A glutamate on a helix near the target's N terminus stood out at this site, ringed in the starting model by side chains from across the binder's sheet. The target was a putative pterin-4-alpha-carbinolamine dehydratase, and its partner was a 94-residue minibinder. None of these binders was made or assayed, so every structure and binding outcome here is a computed prediction.

Target sequence: MSHKLTGSARETALAGLPGWTDVPGRNAMTKSFKFADFNAAFGFMTRVALAAEKANHHPEWFNVYNRVEVILSTHDSGGVTDKDIALAQFMESVSGG

Starting binder: SPREEFRRYEEHKRRVVREFARRLGLPEENVRMHMGGEDEADIVIRVPPERMDRAFERAKEVAQEFLEKRGAEKYDKKIYIEGDKIVIEVERKQ

The predicted pose of the binder on its target:
Amino acid sequence: MSHKLTGSARETALAGLPGWTDVPGRNAMTKSFKFADFNAAFGFMTRVALAAEKANHHPEWFNVYNRVEVILSTHDSGGVTDKDIALAQFMESVSGG
Amino acid sequence: SPREEFRRYEEHKRRVVREFARRLGLPEENVRMHMGGEDEADIVIRVPPERMDRAFERAKEVAQEFLEKRGAEKYDKKIYIEGDKIVIEVERKQ
């Protein structure tokens, strides 16, 4: 069972994820990714989709052309958990190509 | 607008960070804050070991002052030392 991250565990996890910020009004974290073109953005989303399905943990996201806006949270736990951190880390690993 | 909401939210966090830093005599970069909606906040302060005892007492004072402005009875607060950090966890009561 994933537990909501608090205190120094939250701080340490987010310190390792530059560019991710709190979502106003929600216990969630967000980042906007920008790519060279639609194909790069869609390729990013496709790679993330495979990882998300394998983990059974999926992002809330929105794509327009070369931009992907992502929100991560664990609904059943009421906020950001290790599952969100792991998926964010994966997104970072594939966003650079 | 969402952009204005993000700006106000981030300005609030900066004000809190700045006040803790000022009151503890520490650089702002030693203070980090994350929020979970309206109901939760975590503040983590890195402190040199020789200053920890005084910083901890001052951090308790500052945290209490912020909560009193919001209605302290509405929140659970935990404040503790973890290694070289002071950790403050605030959560609105259900």
């Amino acid at each position: 069972m994933s537990h909501k991250l608090t205190g120094s565990a939250r701080e340490t996890a987010l310190a390792g994820l530059p560019g991710w910020t709190d979502v106003p009004g929600r216990n969630a974290m967000t980042k906007s990714f920008k790519f060279a073109d639609f194909n790069a953005a869609f390729g990013f989303m496709t790679r993330v989709a495979l990882a998300a399905e394998k983990a059974n943990h999926h992002p809330e996201w929105f794509n327009v052309y070369n931009r992907v806006e992502v929100i991560l949270s664990t609904h059943d736990s009421g906020g950001v958990t290790d599952k969100d951190i792991a998926l964010a880390q994966f997104m970072e690993s594939v966003s650079g190509g | 607008s969402p952009r204005e909401e993000f700006r106000r939210y981030e300005e609030h966090k900066r004000r809190v960070v700045r006040e803790f830093a000022r009151r503890l005599g520490l650089p702002e970069e030693n203070v980090r804050m994350h929020m979970g909606g309206e109901d939760e906040a975590d503040i983590v302060i890195r402190v040199p070991p020789e200053r920890m005892d005084r910083a901890f007492e001052r951090a308790k004072e500052v945290a209490q002052e912020f909560l009193e402005k919001r209605g302290a009875e509405k929140y659970d607060k935990k404040i503790y030392i973890e290694g070289d950090k002071i950790v403050i966890e605030v959560e609105r009561k259900q």

That glutamate, Glu11, met binder residues Arg32, His34, Val44 and Lys85. The binder's sheet also covered target Gly7, just before the helix, while its first helix and first strand lay along a target loop running from Thr21 to Asn27. Each trial modified the current lead, initially this starting design.

## Trial 1: E5D+G36E

Binder Glu5, in the first helix, rested against target Pro24, and Gly36, in the first strand, grazed target Arg26 and Asn27. With E5D+G36E in place, the binder was predicted to fall far short of the current lead.

No reliable complex emerged, and both mutations were dropped. Glutamate may have crowded the target loop, though shortening residue 5 could also have contributed.

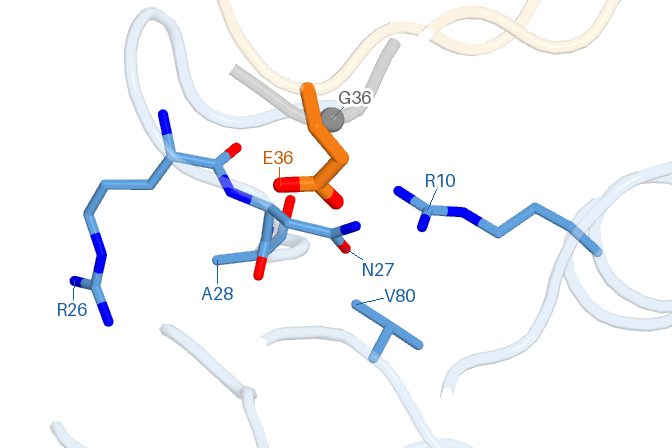
G36E overlaid on the earlier pose, with the old residue in gray, the new one in orange, and target residues including Arg26 and Asn27 in blue. The close-ups each come from a single predicted structure, whose polar contacts are dashed; the discussion ignores those that don't recur across predictions.

## Trial 2: K13H+E89P

Binder Lys13, in the first helix, formed a salt bridge with target Asp22, while Glu89, in the fourth strand, lay against target Gly7. The K13H+E89P variant was predicted to bind much worse.

Its position on the target was uncertain, and it was discarded. Histidine is shorter than lysine and mostly neutral, and proline tends to disrupt strands, so either could have been responsible.

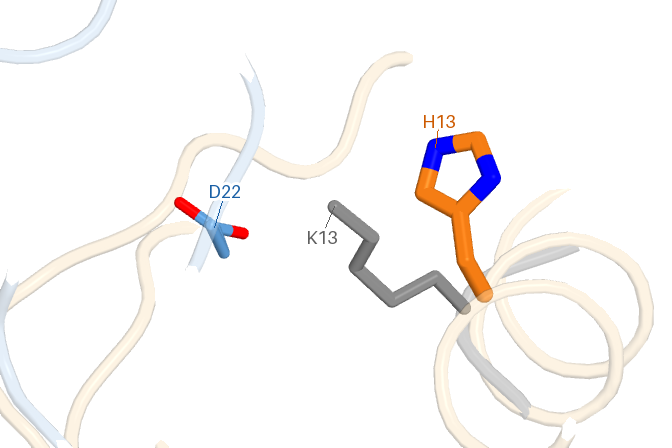
K13H overlaid on the earlier pose, with target Asp22.

## Trial 3: H34Y

His34, in the binder's first strand, nestled against Arg10, Glu11 and Leu14 of the target helix. The computed effect of H34Y was to reduce binding relative to the current lead.

Tyrosine kept the same neighbors, but contacts shifted elsewhere: binder Tyr9 lost touch with target Val23, and binder Lys85 replaced Glu82 in hydrogen bonding to target Ser8. The larger ring may have nudged the binder out of register. His34 stayed.

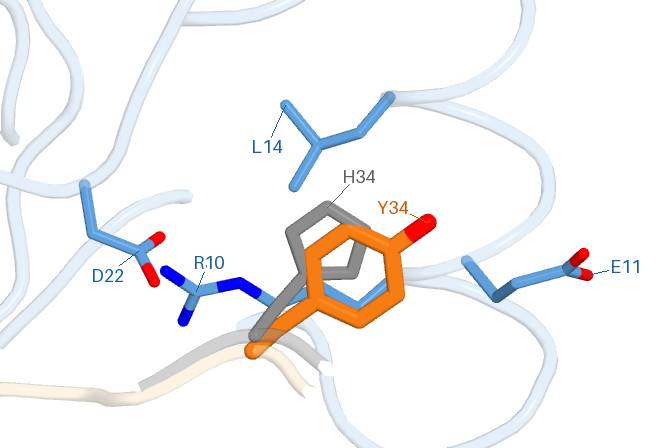
H34Y with target Arg10, Glu11, Leu14 and Asp22.

## Trial 4: H34Y+D42V

The same mutation facing the target helix was paired with one at Asp42, in the binder's second strand, which touched target Thr6 and Gly7 and hydrogen bonded to the Gly7 backbone. When H34Y+D42V was tried, modelled binding dropped sharply.

The pair gave no dependable binding mode and was rejected. Since H34Y alone cost less, D42V probably added damage, plausibly because valine's side chain cannot hydrogen bond.

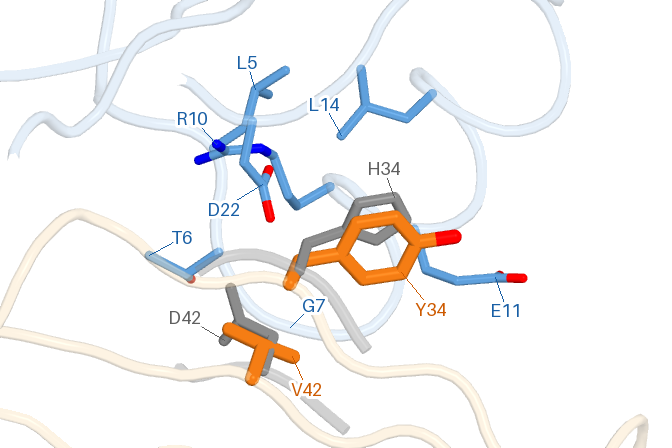
H34Y+D42V with target Thr6, Gly7, Arg10, Glu11 and Leu14.

## Trial 5: D42E+R46L

Both positions lay in the binder's second strand, where Asp42 engaged the backbone of target Gly7 and Arg46 only brushed target Glu11. As a result of D42E+R46L, much of the predicted affinity was lost.

The interface could not be modelled with confidence, and neither mutation was kept. Glutamate preserves the charge but may overshoot the backbone hydrogen bond. Removing a positive charge near target Glu11 is another possible cause.

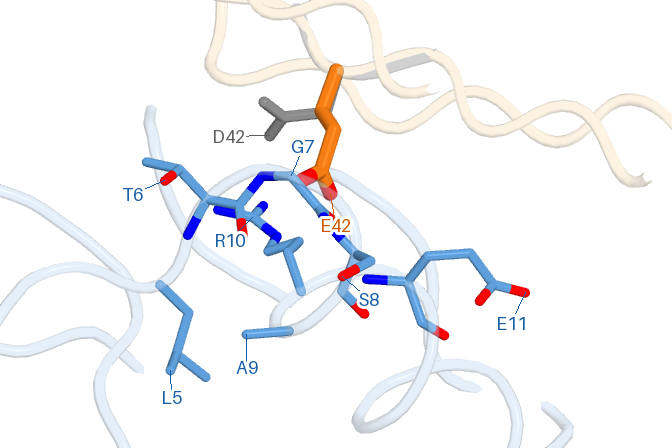
D42E overlaid on the earlier pose, with target residues Leu5 through Glu11.

## Trial 6: V44Y

Val44, also in the binder's second strand, sat against target Glu11. With V44Y in place, the binder appeared in the prediction to trail the current lead badly.

No convincing complex formed, so valine stayed. A compact, branched side chain suits a strand, and there was probably too little room under the target helix for an aromatic ring.

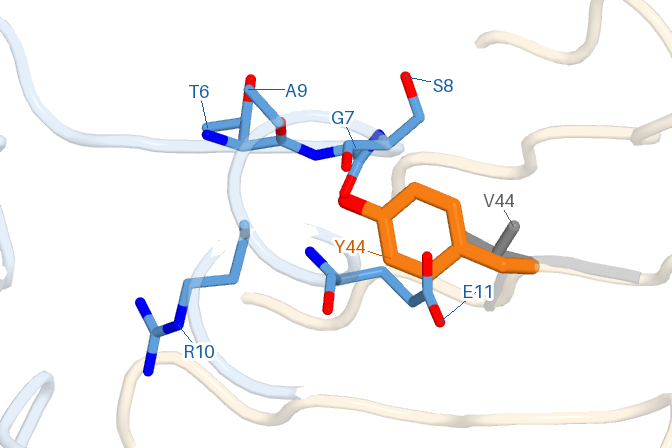
V44Y overlaid on the earlier pose, with target residues Thr6 through Glu11.

## Trial 7: E89K

This mutation reversed the charge of binder Glu89, which lay against target Gly7. The E89K variant was expected to bind far worse.

It had no clear placement and was set aside. A positive charge may be unwelcome on a part of the sheet approaching target Lys4, although the contact with Gly7 does not itself explain a charge preference.

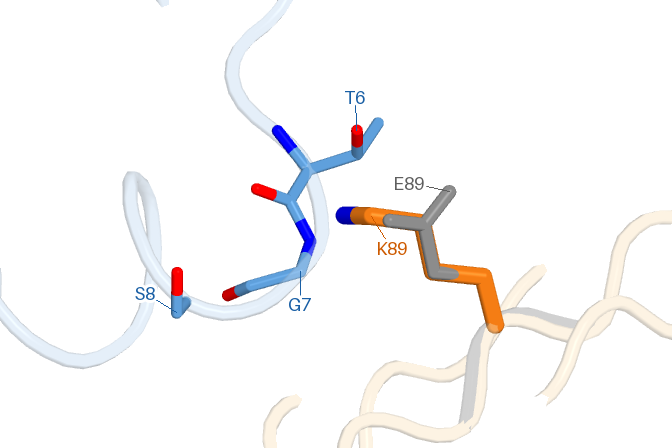
E89K overlaid on the earlier pose, with target Thr6, Gly7 and Ser8.

## Trial 8: G36L

Binder Gly36 made only glancing contact with target Arg26 and Asn27. What G36L did to predicted binding was reduce it severely.

The resulting geometry was unreliable, and glycine was retained. In the current lead, the flanking Met35 and Gly37 used their backbones to hydrogen bond with target Asp22 and Arg26, respectively. A large side chain between them probably obstructs that close approach, which would also fit the earlier glutamate result.

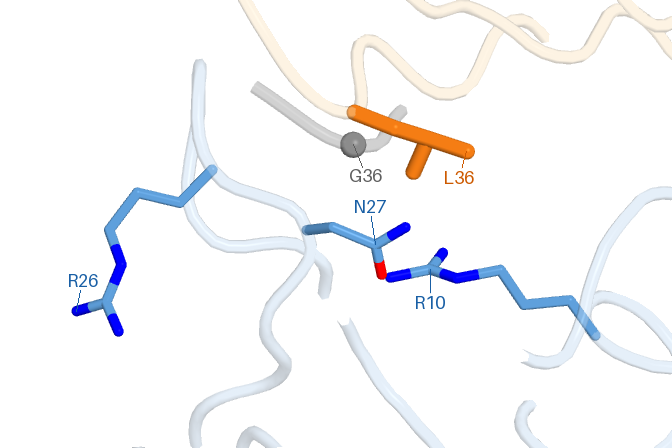
G36L with target Arg10, Arg26 and Asn27.

## Trial 9: D42H+V44M

Binder Asp42 and Val44 sat side by side on the sheet's face, the former meeting target Thr6 and Gly7 and the latter Glu11. Trying D42H+V44M sent computed binding steeply down.

No trustworthy arrangement was found, and the pair was dropped. Both replacements add bulk where the sheet meets the target, so crowding is plausible, but their effects could not be separated.

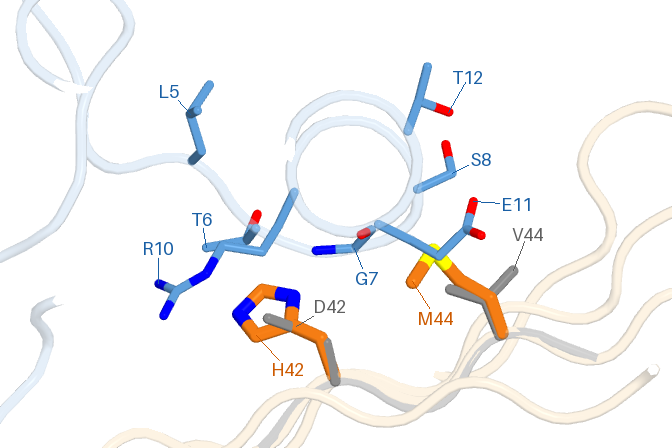
D42H+V44M overlaid on the earlier pose, with target Thr6, Gly7, Arg10 and Glu11.

## Trial 10: G36L+A63V

Binder Gly36 skimmed target Arg26 and Asn27, whereas Ala63, in the second helix, had no consistent target contact. G36L+A63V resulted in a large loss of predicted affinity.

The variant lacked a credible docked position and was not kept. G36L alone had been enough for such a loss, and A63V evidently offered no rescue.

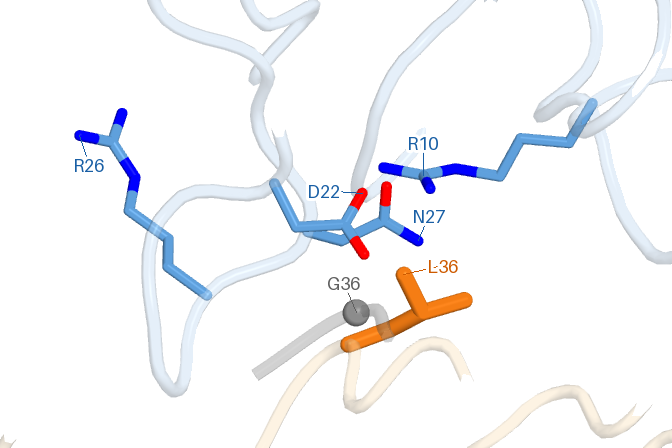
G36L with target Arg10, Asp22, Arg26 and Asn27.

## Trial 11: Y9M

Tyr9, in the binder's first helix, leaned on target Val23 and Pro24. With Y9M in place, the binder was predicted to outbind the current lead.

Methionine kept the Pro24 contact and touched target Asp22 instead of Val23. Its flexible, nonpolar chain may follow this loop more closely than a rigid ring can, and it is also comfortable in a helix. Y9M was carried forward.

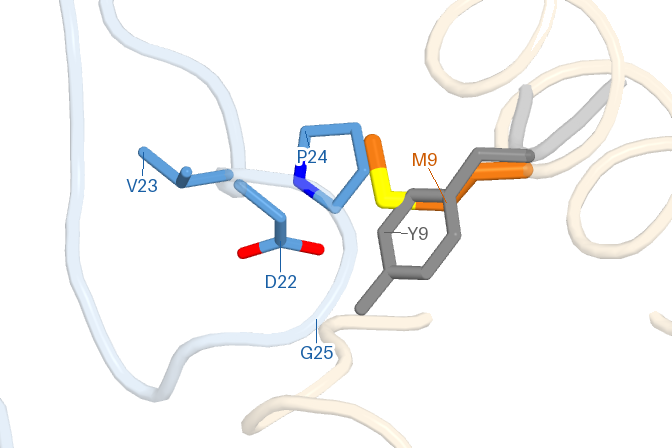
Y9M with target Asp22, Val23, Pro24 and Gly25.

## Trial 12: V44K+E89Y

Binder Val44 contacted target Glu11, and binder Glu89 contacted target Gly7. The V44K+E89Y variant was modelled as binding far worse than the current lead, which now carried Met9.

The binding mode was unresolved, and the pair was rejected. Lysine might look like a partner for target Glu11, but it probably faced the same shortage of room as other large residues at position 44. Losing Glu89 could also account for the result.

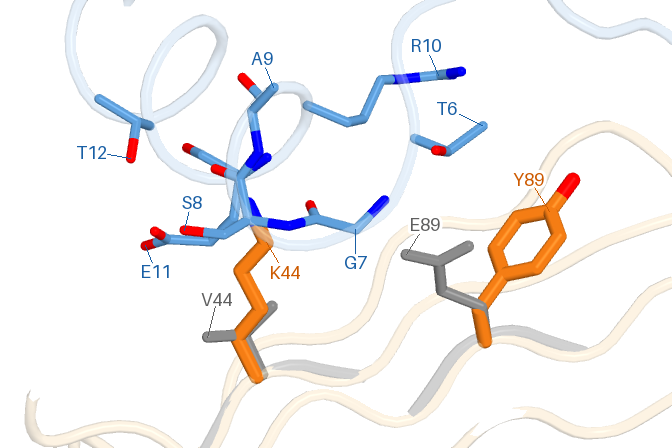
V44K+E89Y overlaid on the earlier pose, with target residues Thr6 through Thr12.

## Trial 13: F6R+G36L

Phe6, in the binder's first helix, pressed against target Pro24, while binder Gly36 lay beside target Arg26 and Asn27. Relative to the current lead, F6R+G36L greatly reduced predicted binding.

No well-defined complex resulted, and neither mutation was adopted. Arginine removed an aromatic partner for the proline, but with G36L present, the trial said little about position 6.

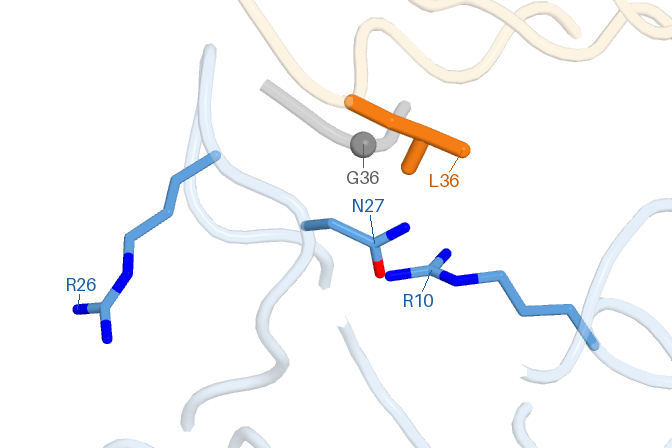
G36L with target Arg10, Arg26 and Asn27.

## Trial 14: E38I+K85L

Glu38, in a binder loop, just reached target Gly25, and Lys85, in the fourth strand, formed a salt bridge with target Glu11. When E38I+K85L was tried, binding fell heavily, according to the model.

The binder could not be placed reliably, and the pair was discarded. Leucine cannot replace the salt bridge, making it the likelier culprit, though a greasy isoleucine in the loop may also have hurt.

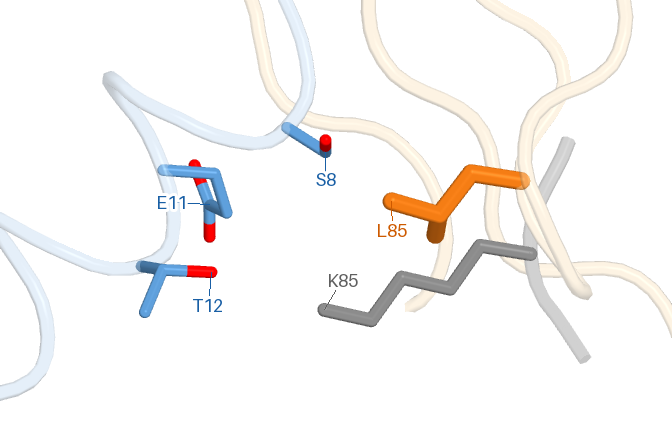
K85L with target Ser8, Glu11 and Thr12.

## Trial 15: E89S

Here binder Glu89, lying over target Gly7, gave way to a small, neutral residue. As a result of E89S, predicted affinity was lost.

Serine scarcely reached Gly7, and a new hydrogen bond between binder Glu10 and target Thr21 did not make up the difference. Together with the larger loss for lysine, this suggested that both reach and negative charge matter here. Glu89 stayed.

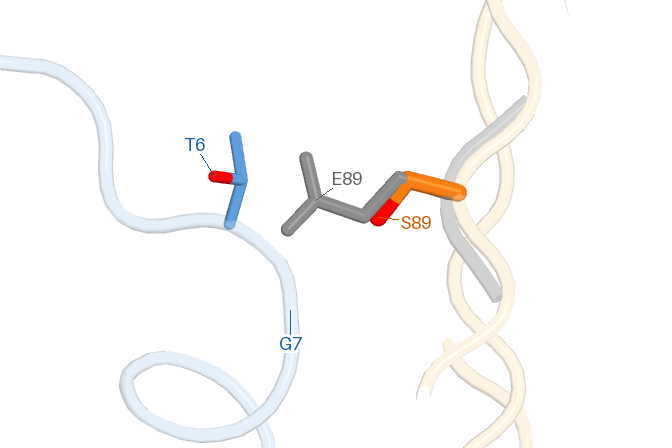
E89S with target Thr6 and Gly7.

## Trial 16: R32H+K93R

Arg32, in the binder's first strand, lay against target Glu11, while Lys93, near the binder's C terminus, made no lasting target contact. With R32H+K93R in place, the binder was predicted to surpass the current lead.

His32 still touched Glu11, Arg93 remained outside the interface, and binder Lys85 took over from Glu82 in hydrogen bonding to target Ser8. The smaller histidine may have let the sheet settle better, but neither mutation was tried alone. Both were carried forward.

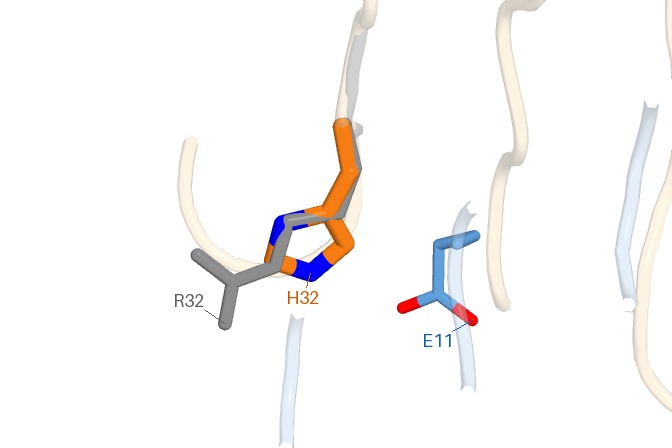
R32H with target Glu11.

## Trial 17: P2L+E38D

Pro2, at the start of the binder's first helix, had no regular contact with the target, and binder Glu38 lightly brushed target Gly25. The P2L+E38D variant was predicted to bind better than the current lead.

Leu2 stayed clear of the interface and Asp38 still only grazed Gly25, although binder Phe6 gained contact with target Val23. A small helix adjustment is possible, but the mutated residues' own contacts did not explain the gain. Both mutations were kept.

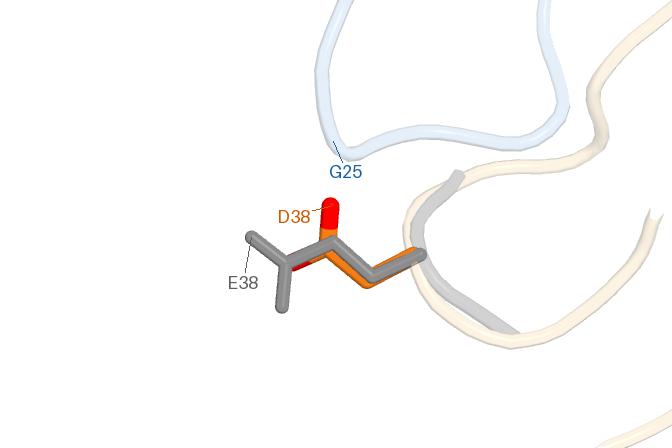
E38D with target Gly25.

## What the predictions favored

The best design carried P2L+Y9M+R32H+E38D+K93R and was predicted to bind far better than the starting binder, with a confidently modelled interface.

Final binder: SLREEFRRMEEHKRRVVREFARRLGLPEENVHMHMGGDDEADIVIRVPPERMDRAFERAKEVAQEFLEKRGAEKYDKKIYIEGDKIVIEVERRQ

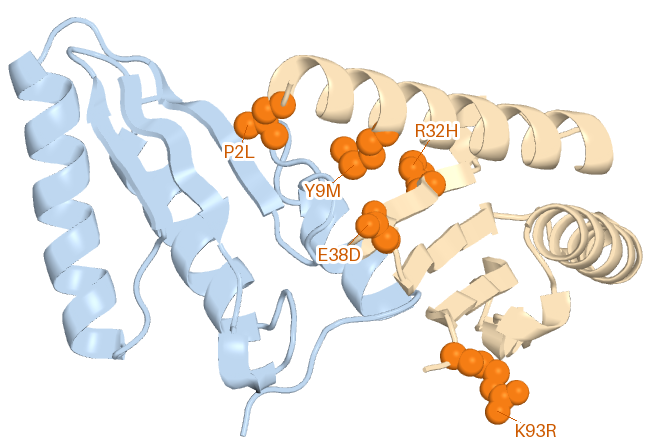
The final complex, with the target in pale blue, the binder in pale orange, and side chains that differ from the start as orange spheres.

Along the target loop, the predictions favored nonpolar cover for Pro24 from binder Phe6 and Met9, with Glu5 alongside. Methionine at position 9 was the only improvement traceable to a single mutation. Polar contacts surrounded this patch: binder Lys13 paired with target Asp22, binder Glu10 hydrogen bonded to target Thr21, and binder Glu40 engaged target Asn27 and Lys4. The backbones of binder Met35 and Gly37 also gripped the loop, with glycine preferred between them.

Around the target helix, the favored binder had histidines at 32 and 34 and a compact valine at 44, all against target Glu11. Binder Lys85 supplied the opposing charge and hydrogen bonded to target Ser8 and Thr12. Over target Gly7, the binder kept a short hydrogen bond acceptor in Asp42, a small nonpolar residue in Val87 and a longer acidic one in Glu89.

The clearest things to avoid, by these predictions, were bulk at binder positions 36 and 44, tyrosine at 34, and lysine or serine at 89. Replacing Lys13, Asp42 or Lys85 also looked costly, though that evidence came only from paired mutations.